Designing a nanobody against a PqqD family protein

A phenylalanine sits on a helix of the target, a PqqD family protein from Bacillaceae, with acidic residues on either side and a strand nearby. This patch is where the modelled nanobody lands. All structures and outcomes here are computed, and real binding may differ.

Target: MAIKINKHIIFHEEKNESMLINFVDNYMIGLDQVSTLIWKELMKDRDEIEIINYLAEKYQEDKKLLYKDVKEFLNDLEQAGVIKK

Starting nanobody: QVQLVESGGGSVQAGGSLRLSCAASGRTFSLNAMAWFRQAPGKERENVAVIKLNTGFMYYAESVKGRFTISRDNAKNTVYLQMNSLKPEDTAVYYCAALEDPNLDFRDEANYDYWGQGTQVTVSS

Co-folded model of the target and the binder:
Amino acid sequence: MAIKINKHIIFHEEKNESMLINFVDNYMIGLDQVSTLIWKELMKDRDEIEIINYLAEKYQEDKKLLYKDVKEFLNDLEQAGVIKK
Amino acid sequence: QVQLVESGGGSVQAGGSLRLSCAASGRTFSLNAMAWFRQAPGKERENVAVIKLNTGFMYYAESVKGRFTISRDNAKNTVYLQMNSLKPEDTAVYYCAALEDPNLDFRDEANYDYWGQGTQVTVSS
Repeated sequence: MAIKINKHIIFHEEKNESMLINFVDNYMIGLDQVSTLIWKELMKDRDEIEIINYLAEKYQEDKKLLYKDVKEFLNDLEQAGVIKK
Repeated sequence: QVQLVESGGGSVQAGGSLRLSCAASGRTFSLNAMAWFRQAPGKERENVAVIKLNTGFMYYAESVKGRFTISRDNAKNTVYLQMNSLKPEDTAVYYCAALEDPNLDFRDEANYDYWGQGTQVTVSS
């Protein structure tokens, strides 16, 4: 399943915080550390399953729990108009 | 049922700061998002900032990005709005609101289920 990133989104990272800025509609989204990692995988054109596998290996976490968290975060991005599924 | 109570409003000179608080009580486990809206005299109410309670995802409108910060204290079900570099155009009644359905557009005020009574913020030049 391909996830398309809105072309008007700028990513900015400073220390352990990051933000997404829509430079046409001029809003800002703050991301925590895990959400920042998910976003970076999206920028590499990774799909949902690839992101879950990456996080499970990196944090040695249960894939079912990660699936729920990743899906909820992607839904938030879609509601904001940042991505399209 | 959820009740929302805002506090922290007041008067401040331009360039100053204020911190608003919104305490949620009742069935708060059902909430998916909490937000701040504001309404200036003679204008429509507008979204200022939103925090998604499960993910920590934070949204800021253009007019306040870089100046306002939304945050929460999960232990007390309280959401805050730190307002820095205040301008006269920030003068408004600020409302806390809460949304239960995670699938509704969190920027649209019509989707919010619960509202506080509002707190006045006045920024003088």

Numbering is sequential along each chain and follows no antibody scheme. The binder's CDR2 lies against the target's Phe73 and Ile29, its framework pairs with the strand at Met28, and its CDR3 reaches Gln79. Each variant is made from the incumbent, the best design so far, and its substitutions are kept only if it ranks higher.

1. Problem: In CDR3, Pro102 hydrogen-bonds through its backbone to the target's Gln79, while Arg107 bonds to that residue's backbone and touches Ala80. Does P102V with R107Y leave predicted affinity intact? Solution: No, it drops sharply, and no reliable complex emerges. Losing either proline's rigidity or arginine's reach could be responsible.

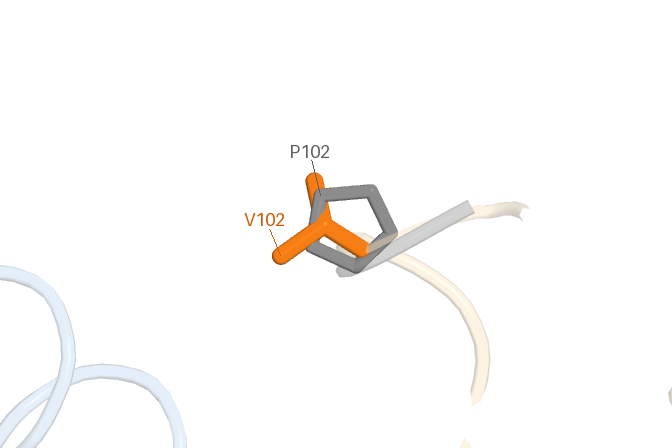
P102V is shown with no target residue close enough to draw; in close-ups, old side chains are gray, new ones orange and target residues blue. Each close-up shows one of several predicted models, with close polar atoms joined by dashes; the text goes by what most predictions agree on, which may be fewer bonds.

2. Problem: Binder Asn54 hydrogen-bonds to the target's Glu72, and binder Asn103 uses its backbone to bond to Gln79. How does predicted affinity change with N54R and N103R? Solution: It rises, giving a new incumbent. Arg54 forms salt bridges with the target's Asp69 and Glu72, despite lying against the like-charged Lys68, and Arg103 keeps the backbone bond. Binder Lys52 also pairs with Glu72, while Thr55 and Pro102 lose hydrogen bonds. Positive charge probably suits this acidic helix.

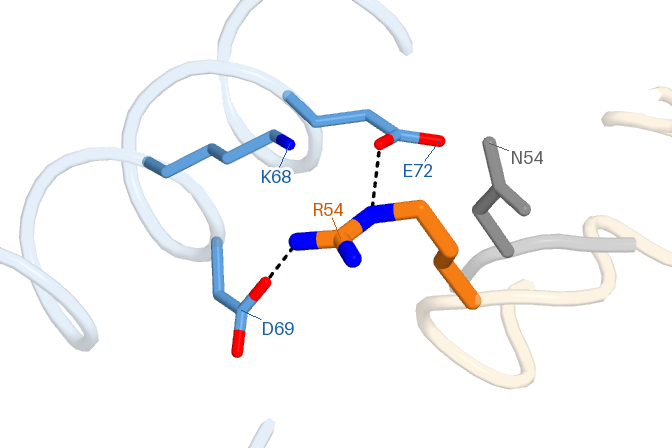
N54R is shown with target Lys68, Asp69 and Glu72.

3. Problem: In CDR2, Phe57 rests on the target's Ile29, Phe73 and Asp76, and Tyr59 on Tyr27. How does a variant with F57D and Y59I fare against the incumbent? Solution: It is predicted to fare far worse, with no dependable placement. Aspartate would put negative charge among hydrophobic groups and beside Asp76, though losing the tyrosine ring may also matter.

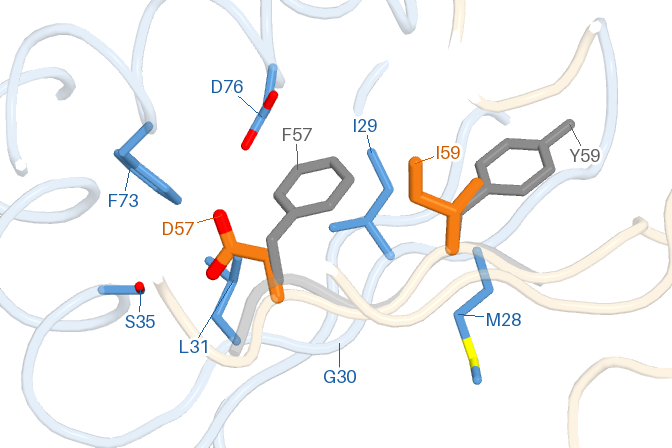
F57D and Y59I are laid onto the earlier pose, near target Ile29, Phe73 and Asp76.

4. Problem: Binder Phe57 contacts the target's Ile29, Phe73 and Asp76, and binder Arg107 bonds to the Gln79 backbone. How would F57Y with R107Y change the interaction? Solution: It is expected to weaken greatly, leaving the pose uncertain. The added hydroxyl may fit poorly, but R107Y also appears in variant 1 and could suffice.

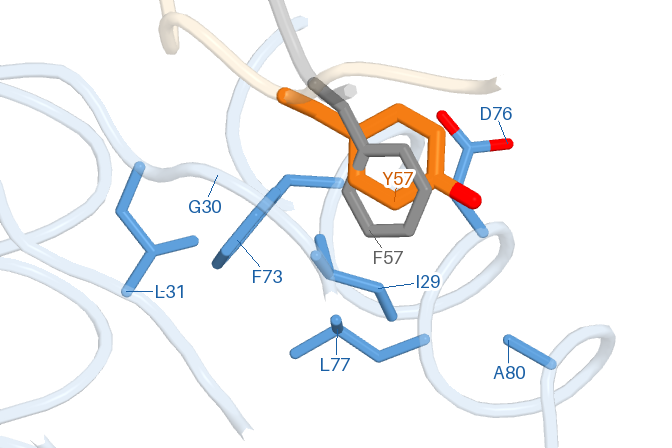
F57Y is shown with target Ile29, Phe73, Asp76 and Leu77.

5. Problem: Binder Thr55 lies against the target's Glu72, and the backbone of binder Arg103 bonds to Gln79. Do T55S and R103D improve recognition? Solution: No, predicted recognition worsens greatly, and the model cannot settle on a complex. Serine gives up a methyl group, and aspartate brings negative charge toward an acidic helix; either might hurt.

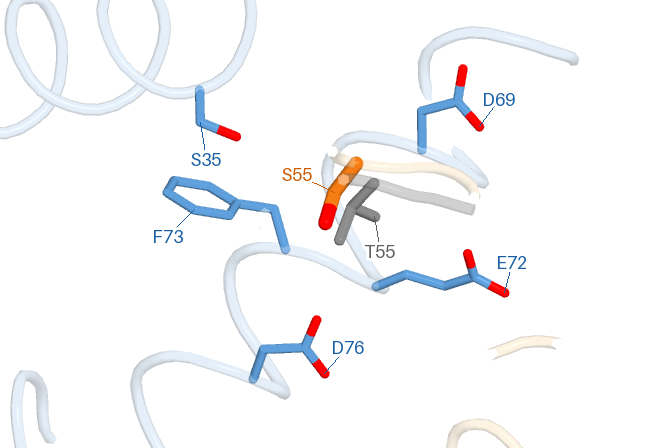
T55S is shown with target Glu72, Phe73 and Asp76.

6. Problem: Binder Phe29, in CDR1, has no lasting target contact, while Leu104 bonds through its backbone to the target's Gln79. Is binding preserved, improved or reduced following F29S and L104T? Solution: Improved, in the prediction, so both are kept. Ser29 remains out of contact, Thr104 only grazes Gln79, and the backbone of binder Thr55 gains a bond to the target's Ser35. These contacts do not clearly explain the gain.

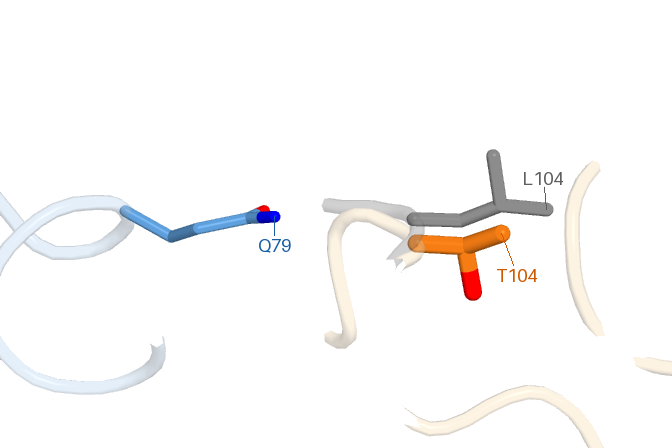
L104T is shown with target Gln79.

7. Problem: Binder Phe57 now nestles against the target's Ile29, Phe73, Asp76 and Leu77, and binder Asp105 brushes Gln79. Does F57W with D105N leave affinity intact? Solution: No, predicted affinity falls steeply, with no convincing pose. Tryptophan may be too bulky between strand and helix, although the lost charge at 105 is not tested separately.

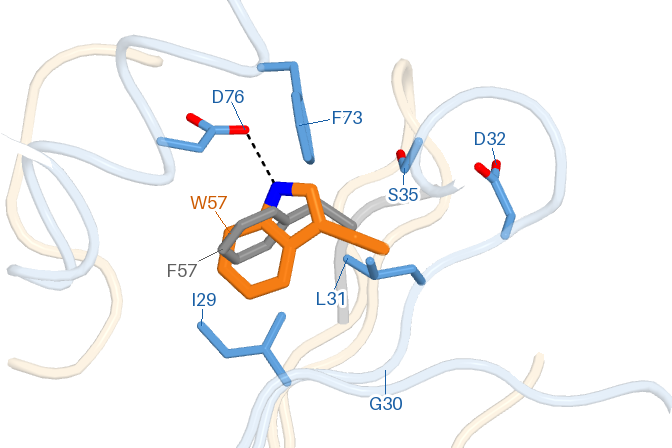
F57W is shown with target Ile29, Leu31, Phe73 and Asp76.

8. Problem: Binder Thr104 hardly meets the target's Gln79, whereas Arg107 bonds to its backbone. What happens to predicted affinity with T104N and R107H? Solution: It falls a long way, and the docking becomes unreliable. Histidine is shorter than arginine and mostly neutral, so it may miss that backbone.

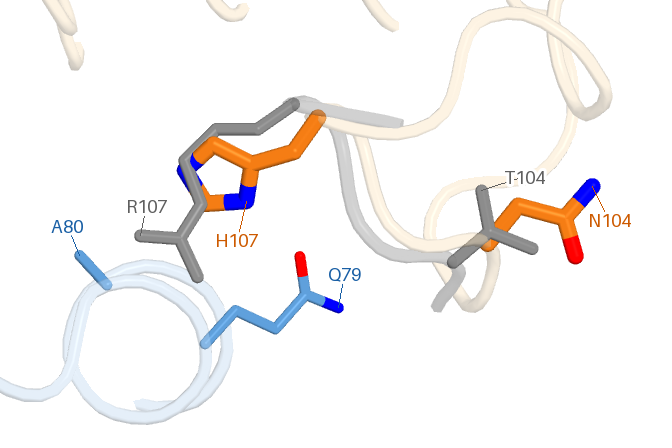
R107H and T104N are shown with target Gln79 and Ala80.

9. Problem: Binder Met58 lies against the target's Gly30, their backbones hydrogen-bonded, and binder Arg107 bonds to Gln79. How does a variant with M58E and R107T fare? Solution: Far worse in the model, which finds no trustworthy arrangement. Glutamate can still offer a backbone bond, so suspicion falls more on the short threonine.

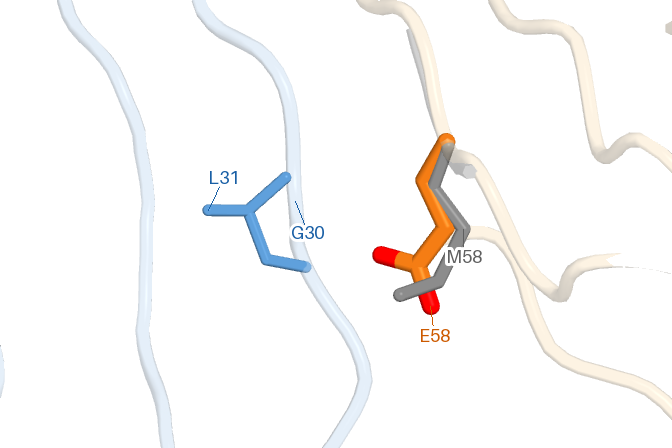
M58E is shown with target Gly30 and Leu31.

10. Problem: Binder Phe57 sits against the target's Ile29, Phe73, Asp76 and Leu77, and binder Thr104 skims Gln79. How would F57I with T104I change the interaction? Solution: It is predicted to weaken greatly, with no clear binding mode. Isoleucine is hydrophobic, but its branch near the backbone may be the wrong shape for position 57.

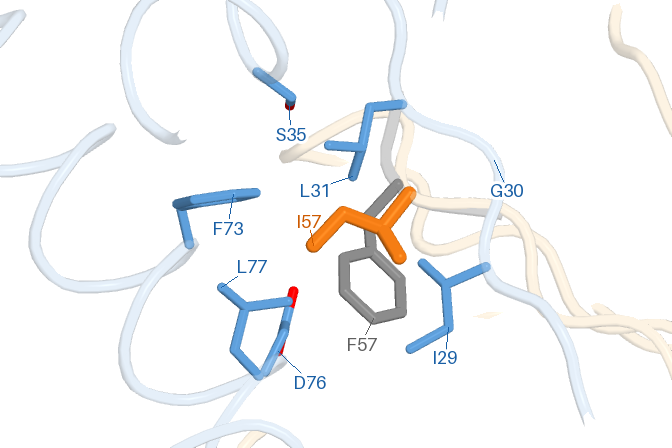
F57I is shown with target Ile29, Phe73, Asp76 and Leu77.

11. Problem: Binder Phe57 has those same neighbours, and binder Asp105 lightly touches the target's Gln79. Does F57I with D105Y improve recognition? Solution: No, computed recognition is much poorer, and the pose is doubtful. A similar result with a different companion points toward F57I, without isolating it.

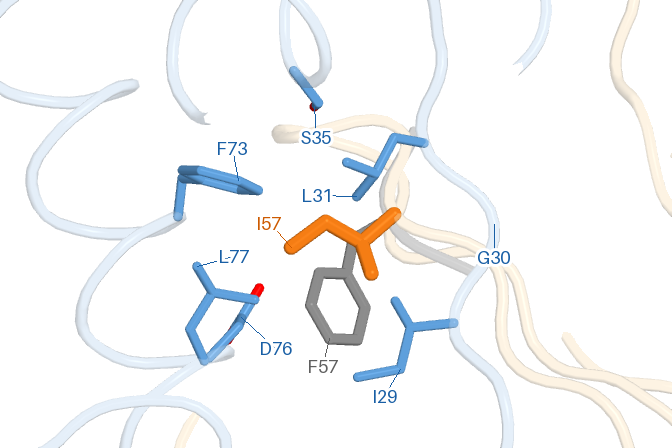
F57I is shown with target Ile29, Gly30, Leu31 and Phe73.

12. Problem: Binder Arg54 lies against the target's Lys68 and pairs with Asp69, while Phe57 occupies the patch around Phe73. Is binding preserved, improved or reduced following R54Y and F57D? Solution: Greatly reduced, by prediction, with no credible complex. Removing a positive charge and adding a negative one probably suits the acidic helix badly, and hydrophobic packing is sacrificed too.

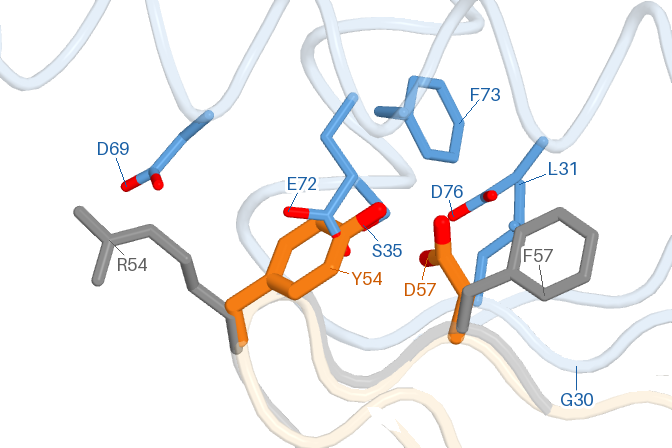
R54Y and F57D are laid onto the earlier pose, near target Asp69, Glu72, Phe73 and Asp76.

13. Problem: Binder Thr104 grazes the target's Gln79, and Arg107 bonds to its backbone. Does T104S with R107G leave affinity intact? Solution: No, expected affinity plunges, and the binder has no assured position. Glycine has no side chain to make that bond and may also loosen the loop.

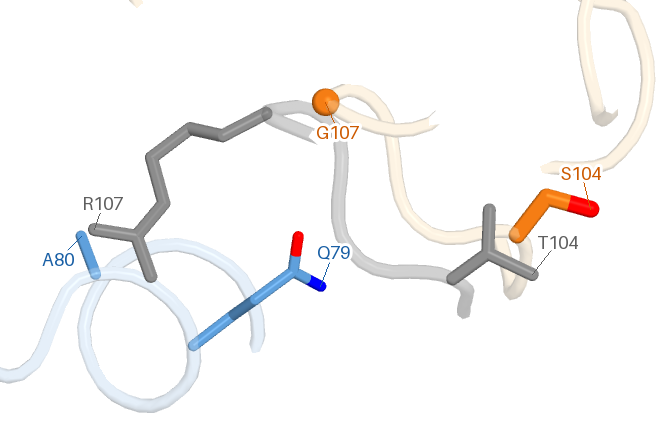
R107G and T104S are shown with target Gln79 and Ala80.

14. Problem: Binder Asp105 just reaches the target's Gln79, beside the bond from Arg107. How does predicted affinity change with D105Y and R107I? Solution: It falls sharply, again without a reliable pose. Isoleucine's side chain cannot donate a hydrogen bond, which fits the pattern at 107, though the tyrosine may contribute.

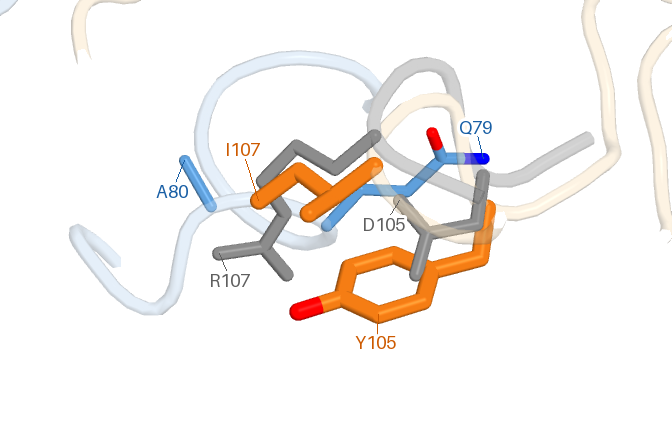
D105Y and R107I are shown with target Gln79 and Ala80.

15. Problem: Binder Phe57 contacts the target's Ile29, Phe73, Asp76 and Leu77, and binder Met58 touches and pairs backbones with Gly30. How does a variant with F57M and M58E fare? Solution: It is predicted to fare better and becomes the incumbent. Met57 touches Ile29 and Asp76, and Glu58 retains the backbone pairing. Binder Tyr59 gains contact with Ile29, and Thr55 and Pro102 regain bonds to Asp76 and Gln79, while Lys52 and Arg54 lose salt bridges to Glu72 and Asp69. Flexible, unbranched methionine may let the interface resettle. Glu58 is tolerated here, which further implicates R107T in variant 9.

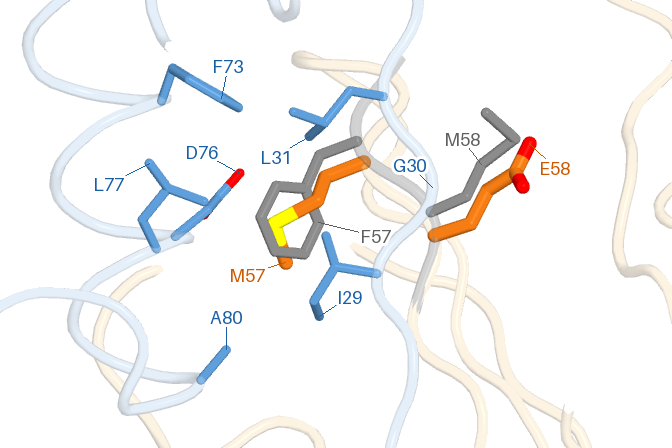
F57M and M58E are shown with target Ile29, Gly30, Phe73 and Asp76.

16. Problem: Binder Met57 rests on the target's Ile29 and Asp76, and the Arg103 backbone bonds to Gln79. How would M57R with R103D change the interaction? Solution: It would weaken greatly in the model, leaving no secure pose. Arginine is flexible too, but would bring charge into a hydrophobic patch. R103D, shared with variant 5, is also suspect.

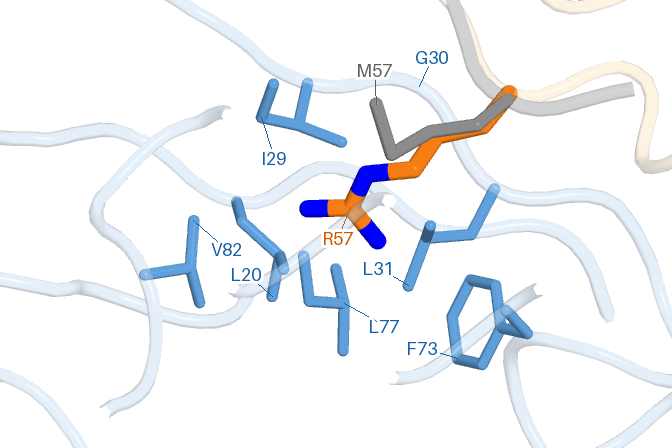
M57R is laid onto the earlier pose, near target Ile29, Leu31, Phe73 and Leu77.

17. Problem: Binder Thr104 has only a glancing contact with the target's Gln79, and binder Glu109 has no steady target contact. Do T104L and E109P improve recognition? Solution: Yes, predicted recognition improves, and both are kept. The restored Leu104 bonds through its backbone to Gln79 again. Pro109 stays out of contact and may stiffen CDR3, but the two effects cannot be separated.

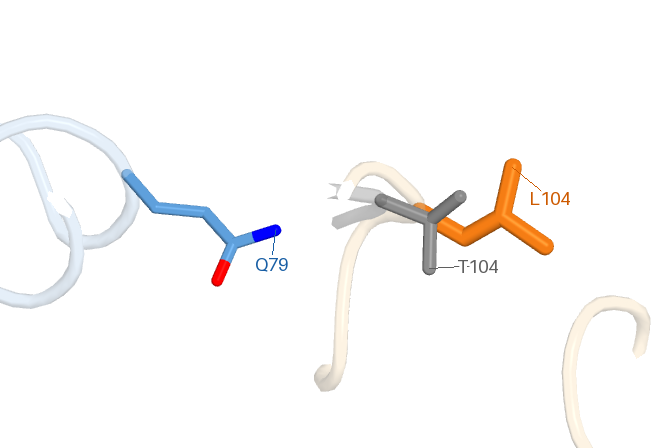
T104L is shown with target Gln79.

This last incumbent is the best overall, predicted to bind far better than the start and with a confidently modelled interface. It carries F29S, N54R, F57M, M58E, N103R and E109P.

Final nanobody: QVQLVESGGGSVQAGGSLRLSCAASGRTSSLNAMAWFRQAPGKERENVAVIKLRTGMEYYAESVKGRFTISRDNAKNTVYLQMNSLKPEDTAVYYCAALEDPRLDFRDPANYDYWGQGTQVTVSS

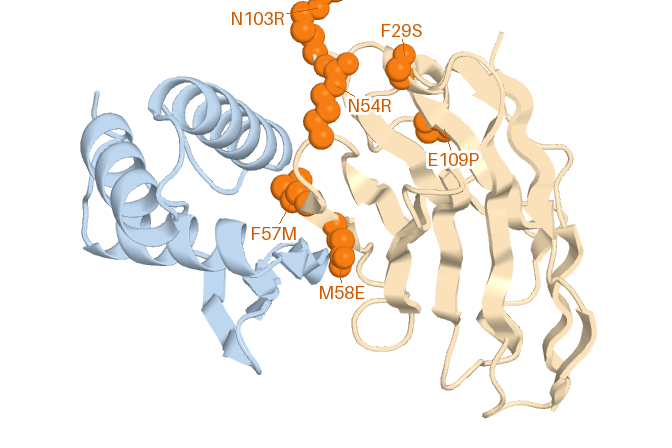
The final complex is shown with the target pale blue, the binder pale orange and side chains that differ from the start as orange spheres.

What does this target want? Along its strand, the predictions favor backbone pairing of binder positions 58 and 60 with Gly30 and Met28, supported by Tyr59 against Tyr27 and Ile29, and by binder Glu62 and Lys65 at Asn26. On the helix, they favor the binder's positive Lys52 and hydroxyl-bearing Thr55 at Asp76. Arginines at 54 and 103 arrive together with a gain, though neither keeps a steady contact in the final model.

At binder position 57, the predictions favor methionine or phenylalanine, nonpolar and unbranched near the backbone. Around the target's Gln79, they favor backbone bonds from Pro102 and Leu104, packing from Phe106, and the long hydrogen-bond donor Arg107. They discourage replacing Arg107, putting aspartate at 103, or giving 57 a charged, branched or larger side chain. Since every substitution comes paired with another, each of these warnings remains an inference.